Shaping a Minibinder Against RNA Polymerase Subunit Sigma-24

The binder covers a mostly helical surface on RNA polymerase subunit sigma-24 from Myxococcota. Leucines and aromatic side chains form a nonpolar patch there, with a glutamine and several acidic residues alongside.

The target sequence, possibly one domain of the protein, is: MTLERLEALYREHFDYVFSSARRLGVRREEVDDIVQETFLRIHRLAGGEEPENMRAWIFAVLLRVVQHYHRAQRRRSSEAGERLEALEAPSNDPESRAQSNEDVRMLEAILDKLDPSKRAVLVLADLEEKTILEIAQILGLNANTAASRLRAARDELAEAIARYQARDQWRLR

The starting minibinder, 79 residues long, is: MSIFDEALEYLEEQKRRLRRARRRPGADRAALRAIFRRVERNYRKYMRLLDEAGAGDAAYEREKAVLFIYYHSARRLAR

This is the structural model for those sequences.
Amino acid sequence: MTLERLEALYREHFDYVFSSARRLGVRREEVDDIVQETFLRIHRLAGGEEPENMRAWIFAVLLRVVQHYHRAQRRRSSEAGERLEALEAPSNDPESRAQSNEDVRMLEAILDKLDPSKRAVLVLADLEEKTILEIAQILGLNANTAASRLRAARDELAEAIARYQARDQWRLR
Amino acid sequence: MSIFDEALEYLEEQKRRLRRARRRPGADRAALRAIFRRVERNYRKYMRLLDEAGAGDAAYEREKAVLFIYYHSARRLAR
Repeated sequence: MTLERLEALYREHFDYVFSSARRLGVRREEVDDIVQETFLRIHRLAGGEEPENMRAWIFAVLLRVVQHYHRAQRRRSSEAGERLEALEAPSNDPESRAQSNEDVRMLEAILDKLDPSKRAVLVLADLEEKTILEIAQILGLNANTAASRLRAARDELAEAIARYQARDQWRLR
Repeated sequence: MSIFDEALEYLEEQKRRLRRARRRPGADRAALRAIFRRVERNYRKYMRLLDEAGAGDAAYEREKAVLFIYYHSARRLAR
């Protein structure tokens, strides 16, 4: 991949990768490193034809980087013990806090409880509008596995949303 | 050591330096930007050296792309 092409992809997709990483549970202080790793992988993996759906391909690369990040976070939390984990970071980026607080925090909490493989198919299907065949191709799954995992992920999401809505009827409107 | 290997080591070290400076109590945006101005000068120098050493070579384009990504990651640390 040429430098000129990578610059174009970086400029066009930086905000998408940054915001997608945040929606996938990457903490604000770590998101720039995740974006860097994502674009380094995009560069390494781009050895032939560019995919027809660049956003889907970029998202697939991001998901693998984020999956590794979550595994590292769980290991770090286990080593640090529950005491340090209970002292969570109190604030997000001030500019975005007011507009995204309630909805984003609830969605992030629901997604954080899903196992990463279910979260991946769910985000591809329901946020990126990918077909089962596209999801299977992106994730290296057969179509039956992608379909059954998506159904399971949607069932879990629906249950979690219903629970939040029941508690949240004080909510919110 | 190749031009690329030297440039990559430099950018990695400068990213570590920027992270340390950013985390200090009373971190000063002007100090971060002073560090980054030097990073920018050296990045441009390395990119020029790679242009001179390997114009038109596909491996050279890959090396420049990697340095581009590292440079912009450093730029974000200096914001």

The binder's third helix lies on the nonpolar patch, while its first helix supplies polar contacts. All structures and binding changes here are computed predictions, not measurements. Each candidate carries substitutions in the binder and is compared with the current lead, the best design so far.

The first candidate combines Phe68Asn and Arg76Lys. Phe68 rests against target Leu3, Leu6, Glu7 and Tyr10, while Arg76 touches target Phe14 and Phe18 and pairs with Asp32. If these substitutions go ahead, the starting design is predicted to remain the better binder. No reliable bound arrangement emerges, perhaps because the small, polar asparagine covers the leucines poorly.

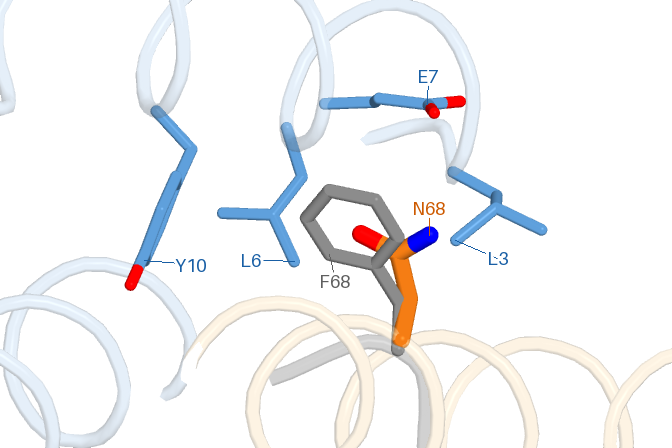
Phe68Asn is shown with target Leu3, Leu6, Glu7 and Tyr10, with the old side chain gray, the new one orange and target residues blue. Dashes in these pictures mark polar contacts in a single prediction; the text goes by what most predictions agree on, which may be fewer bonds.

His72Met replaces a histidine lying against target Tyr10. Here is what it does: it raises predicted affinity, and this candidate becomes the current lead. Methionine touches the same tyrosine, and its flexible, nonpolar chain probably fits the ring better.

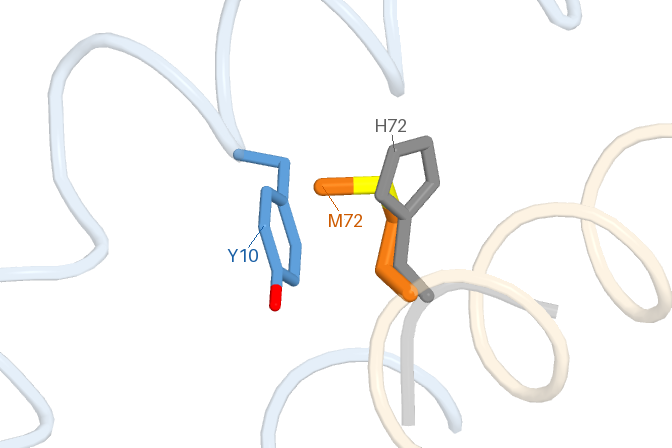
His72Met is shown with target Tyr10.

Next come Ile69Val and Arg76Phe. Ile69 contacts target Leu6, Gln36, Phe39 and Leu40, and Arg76 pairs with target Asp32. The binder bearing both is predicted to stick about as well as the current lead, which stays. Valine loses Leu6, while phenylalanine touches target Phe14, Phe18 and Asp32. A new salt bridge from binder Arg19 to Asp32 may compensate.

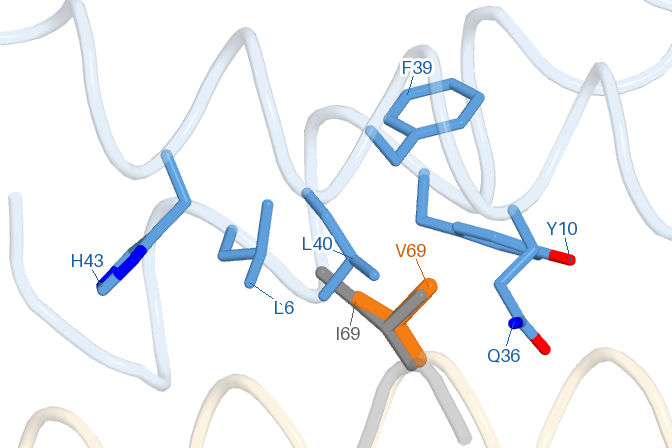
Ile69Val is shown with target Leu6, Gln36, Phe39 and Leu40.

Val66Tyr and Arg76Pro replace a valine touching target Leu40 and that same arginine. The change seems to hurt predicted binding greatly, leaving no dependable model of the complex. Proline lacks a backbone amide hydrogen and may disrupt the helix, although the tyrosine could contribute.

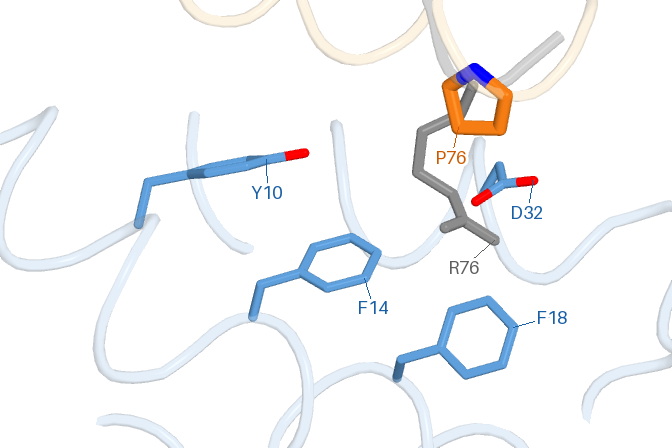
Arg76Pro, overlaid on the earlier design's pose, is shown with target Phe14, Phe18 and Asp32.

Phe68Gln and Tyr70Glu replace two rings, the first on target Leu3, Glu7 and Tyr10, the second on target Gln36 and Leu40. The predicted effect on binding is a reduction. Glutamine hydrogen-bonds to the Leu3 backbone, glutamate only grazes Gln36, and binder Lys15 and Arg19 lose their salt bridges to target Asp33. Reduced nonpolar cover and lost charge pairing may both matter.

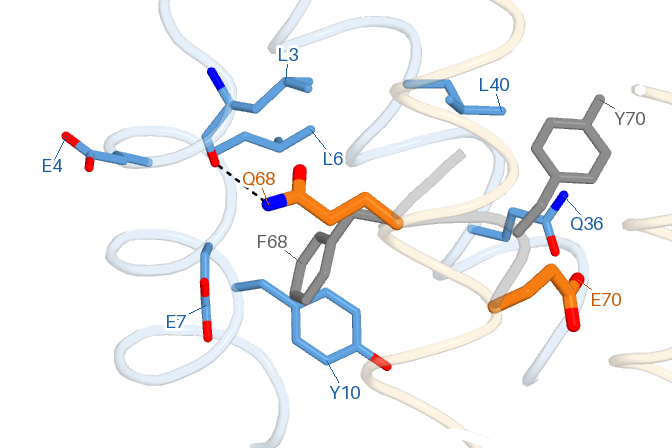
Phe68Gln and Tyr70Glu are shown with target Leu3, Tyr10, Gln36 and Leu40.

Val66Tyr, beside target Leu40, returns with Ser73Asn, which replaces a serine hydrogen-bonded to target Gln36. If both go ahead, the current lead is expected to bind better. Tyrosine adds contacts with target His43 and Arg44, but asparagine bonds to the target Asp32 backbone instead of Gln36, and binder Lys15 loses its salt bridge. These losses may outweigh the gains.

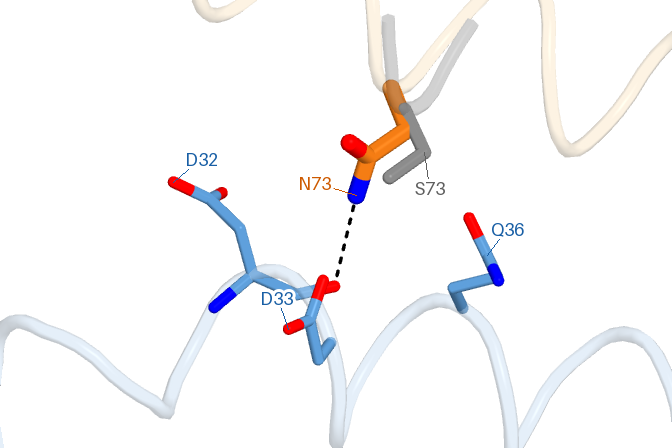
Ser73Asn is shown with target Asp32, Asp33 and Gln36.

Arg62His and Tyr70His alter an arginine on target His43 and the tyrosine on target Gln36 and Leu40. Together they lower predicted affinity. His62 still meets His43, but His70 no longer reaches Leu40 and binder Lys15 parts from target Asp33, either of which could be responsible.

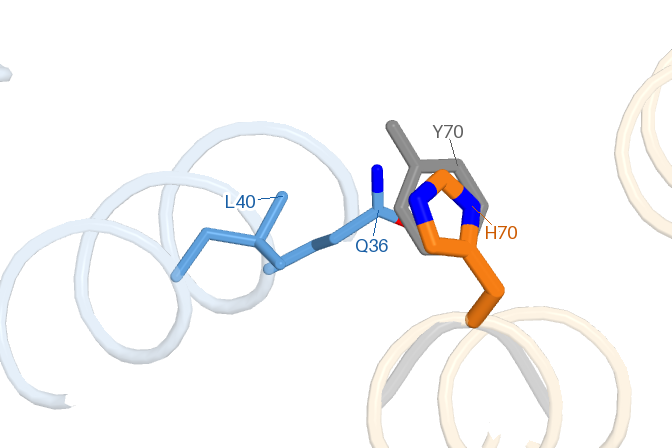
Tyr70His is shown with target Gln36 and Leu40.

Arg22Met changes a residue with no stable target partner, and Lys64Arg changes one that brushes target Leu3. The binder bearing them is predicted to stick less well than the current lead. Met22 finds no steady partner either, and Arg64 settles against Leu3, so the contacts do not explain the decline.

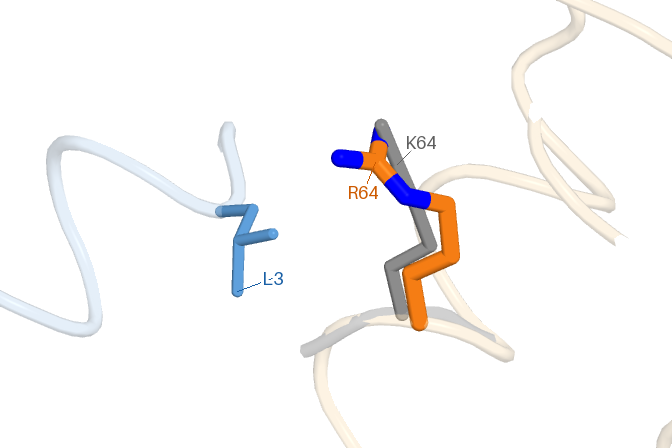
Lys64Arg is shown with target Leu3.

Lys15Asn and Val66Ser replace a lysine bonded to target Asp33 and Gln36 and the valine on target Leu40. The change seems to do little to predicted binding, and the current lead stays. Both new side chains merely skim the target, though closer contact between binder Lys64 and target Leu3 may offset this.

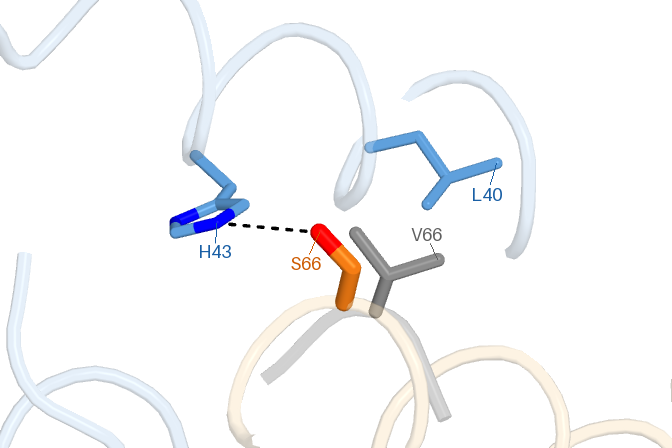
Val66Ser is shown with target Leu40 and His43.

Glu61Phe and Phe68Met replace a glutamate grazing target Thr2 and Leu3 and the ring on target Leu3, Glu7 and Tyr10. The predicted effect on binding is a large reduction. Phe61 lies against Thr2 and Leu3, Met68 trades Tyr10 for target Leu6, and binder Arg75 approaches the like-charged target Arg11. These shifts do not clearly explain so large a loss.

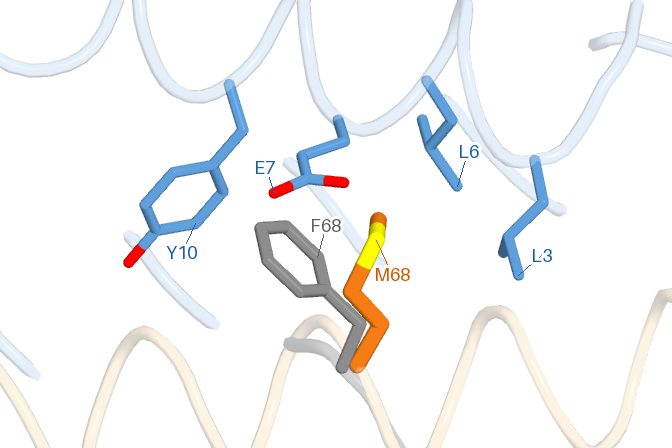
Phe68Met is shown with target Leu3, Leu6, Glu7 and Tyr10.

Glu61Ile and Arg76Met alter the same glutamate and the arginine on target Phe14, Phe18 and Asp32. If they go ahead, the current lead is predicted to be the far better binder. The candidate cannot be placed reliably, so the cause is uncertain, especially as the Arg76Phe candidate tolerates losing this arginine's charge.

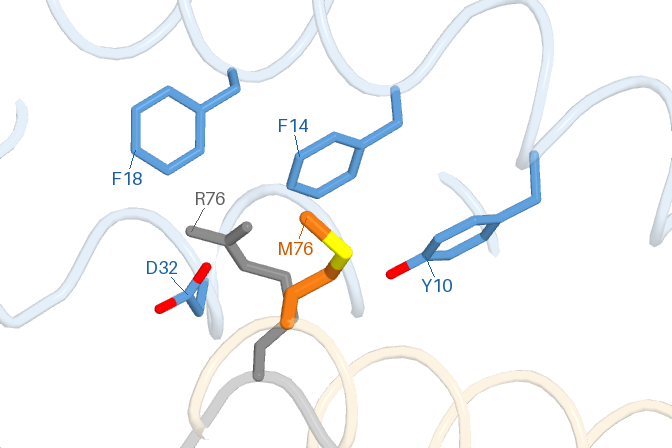
Arg76Met is shown with target Phe14, Phe18 and Asp32.

Ala65Ser and Met72Tyr change residues resting on target His43 and Tyr10, respectively. Here is what the pair does: it sharply lowers predicted affinity. No trustworthy complex results. Serine may be too polar for its site, or tyrosine too bulky.

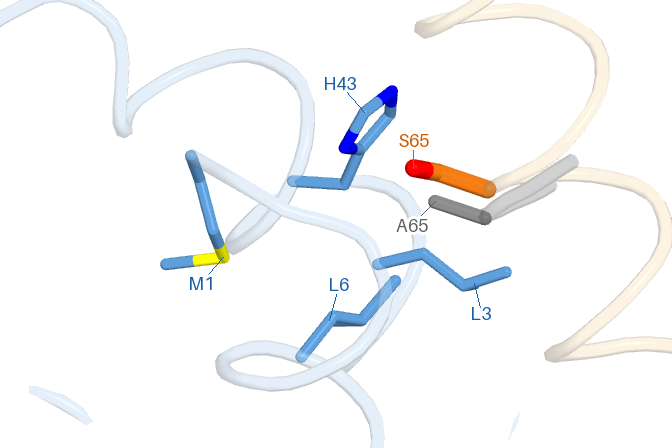
Ala65Ser is shown with target Leu3, Leu6 and His43.

Arg19Lys and Phe68Val replace an arginine paired with target Asp33 and the ring on target Leu3, Glu7 and Tyr10. The binder bearing both is predicted to stick far better and becomes the current lead. Lysine keeps the salt bridge, while valine touches only Glu7. Binder Lys64 and Met72 gain packing against target Leu3 and Arg11, respectively, although binder Arg62 leaves target His43 and Arg76 leaves target Asp32. The compact valine may let the helix settle differently, but neither substitution is tested alone.

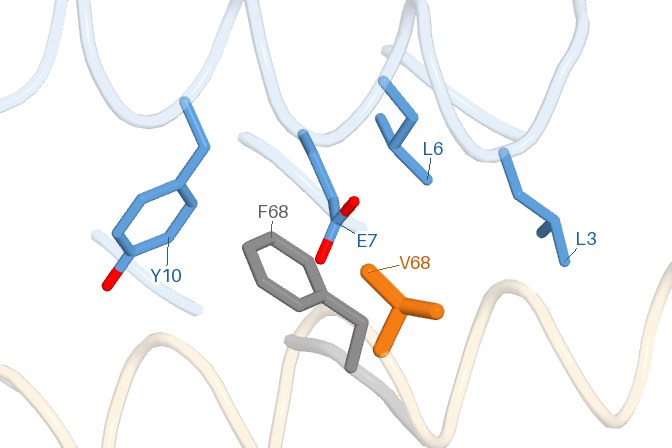
Phe68Val is shown with target Leu3, Leu6, Glu7 and Tyr10.

Arg22Trp and Arg76Ile follow. Arg22 now pairs with target Asp32, while Arg76 touches target Phe14 and pairs with target Asp15. The change seems to hurt predicted binding. Tryptophan meets target Arg28 and isoleucine keeps Phe14, but both salt bridges vanish, a loss that new contacts from binder Lys15 and Lys19 apparently cannot repay.

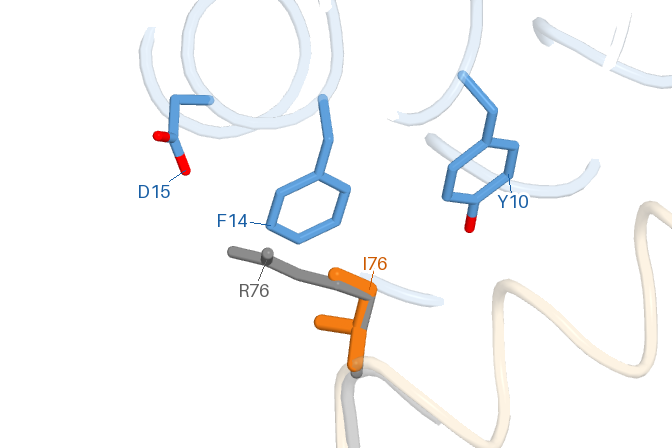
Arg76Ile is shown with target Tyr10, Phe14 and Asp15.

Lys15Leu and Arg76Leu replace the lysine on target Asp33 and Gln36 and the arginine on target Phe14 and Asp15. The predicted effect on binding is a large reduction. No convincing bound structure appears, possibly because two acidic sites lose a partner at once.

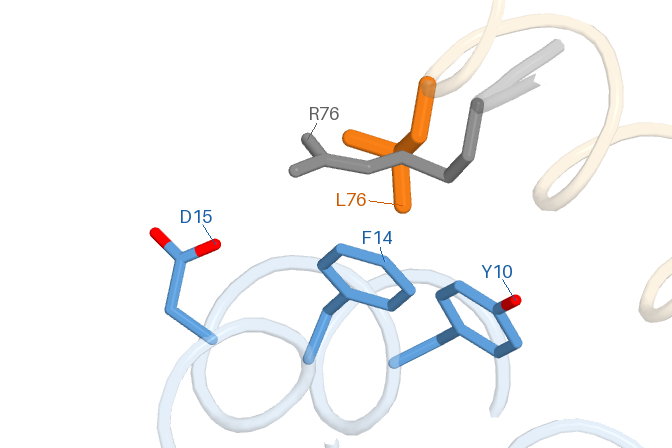
Arg76Leu is shown with target Tyr10, Phe14 and Asp15.

Val66Ile and Ser73Thr each add one carbon, to the valine on target Leu40 and the serine bonded to target Gln36. If they go ahead, the current lead is predicted to be outperformed, so both are carried forward. Isoleucine stays on Leu40, threonine keeps the hydrogen bond while also pressing against Gln36, and binder Lys19 bonds to the target Glu29 backbone. The pair probably fills space while preserving existing chemistry.

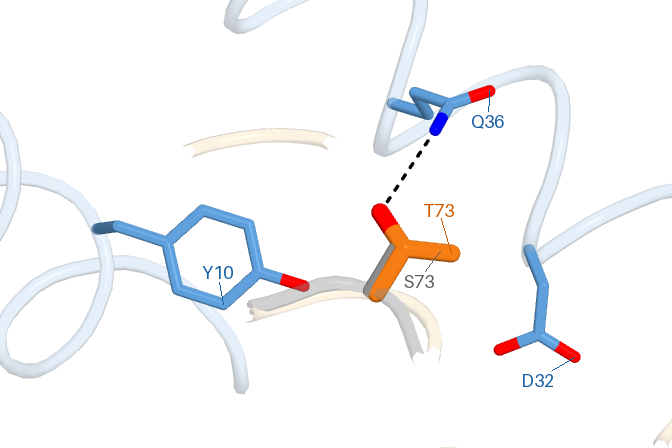
Ser73Thr is shown with target Tyr10, Asp32 and Gln36.

Ala65Ile enlarges the alanine against target His43. Here is what it does: it greatly lowers predicted affinity. Isoleucine additionally reaches target Thr2, Leu3 and Leu6, but binder Lys15, Lys64 and Met72 each lose contacts. Its bulk likely shifts the binder out of position.

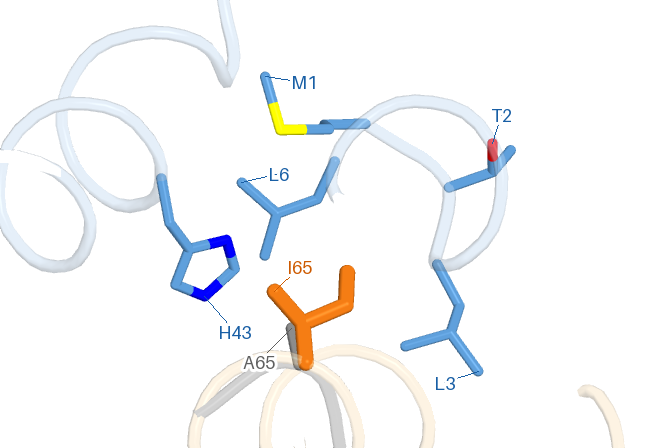
Ala65Ile is shown with target Thr2, Leu3, Leu6 and His43.

The best design carries Arg19Lys, Val66Ile, Phe68Val, His72Met and Ser73Thr. Its interface is modelled with confidence, and it is predicted to bind far better than the starting design.

Its sequence is: MSIFDEALEYLEEQKRRLKRARRRPGADRAALRAIFRRVERNYRKYMRLLDEAGAGDAAYEREKAILVIYYMTARRLAR

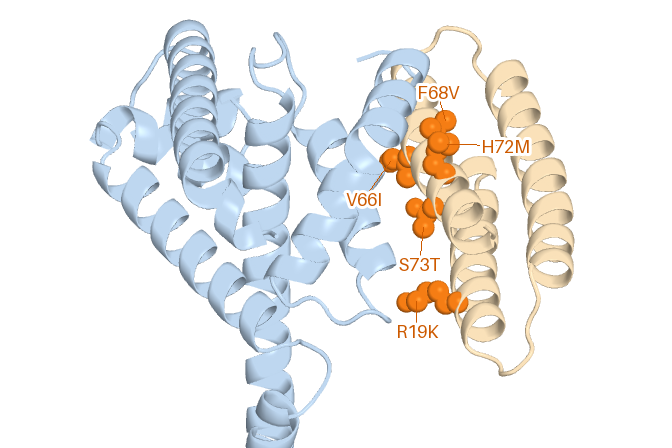
The final complex shows the target in pale blue, the binder in pale orange and side chains that differ from the start as orange spheres.

Against this target, the predictions favor a nonpolar core on the binder's third helix. Ile69 spans target Leu6, Gln36, Phe39 and Leu40, Ile66 and Tyr70 also cover Leu40, and Met72 lies on target Tyr10. Position 65 does best as a small alanine. Paired substitutions support a compact valine at 68 and a threonine at 73 that hydrogen-bonds to target Gln36. Around this core, the predictions favor positive side chains facing acids, with binder Lys15 and Lys19 at target Asp33 and binder Arg76 at target Asp15.

They disfavor bulk at binder position 65. Less certainly, because the evidence comes from pairs, they also disfavor amide side chains at 68, replacing Tyr70, proline in the contact helix, and removing charged partners from two acidic sites together.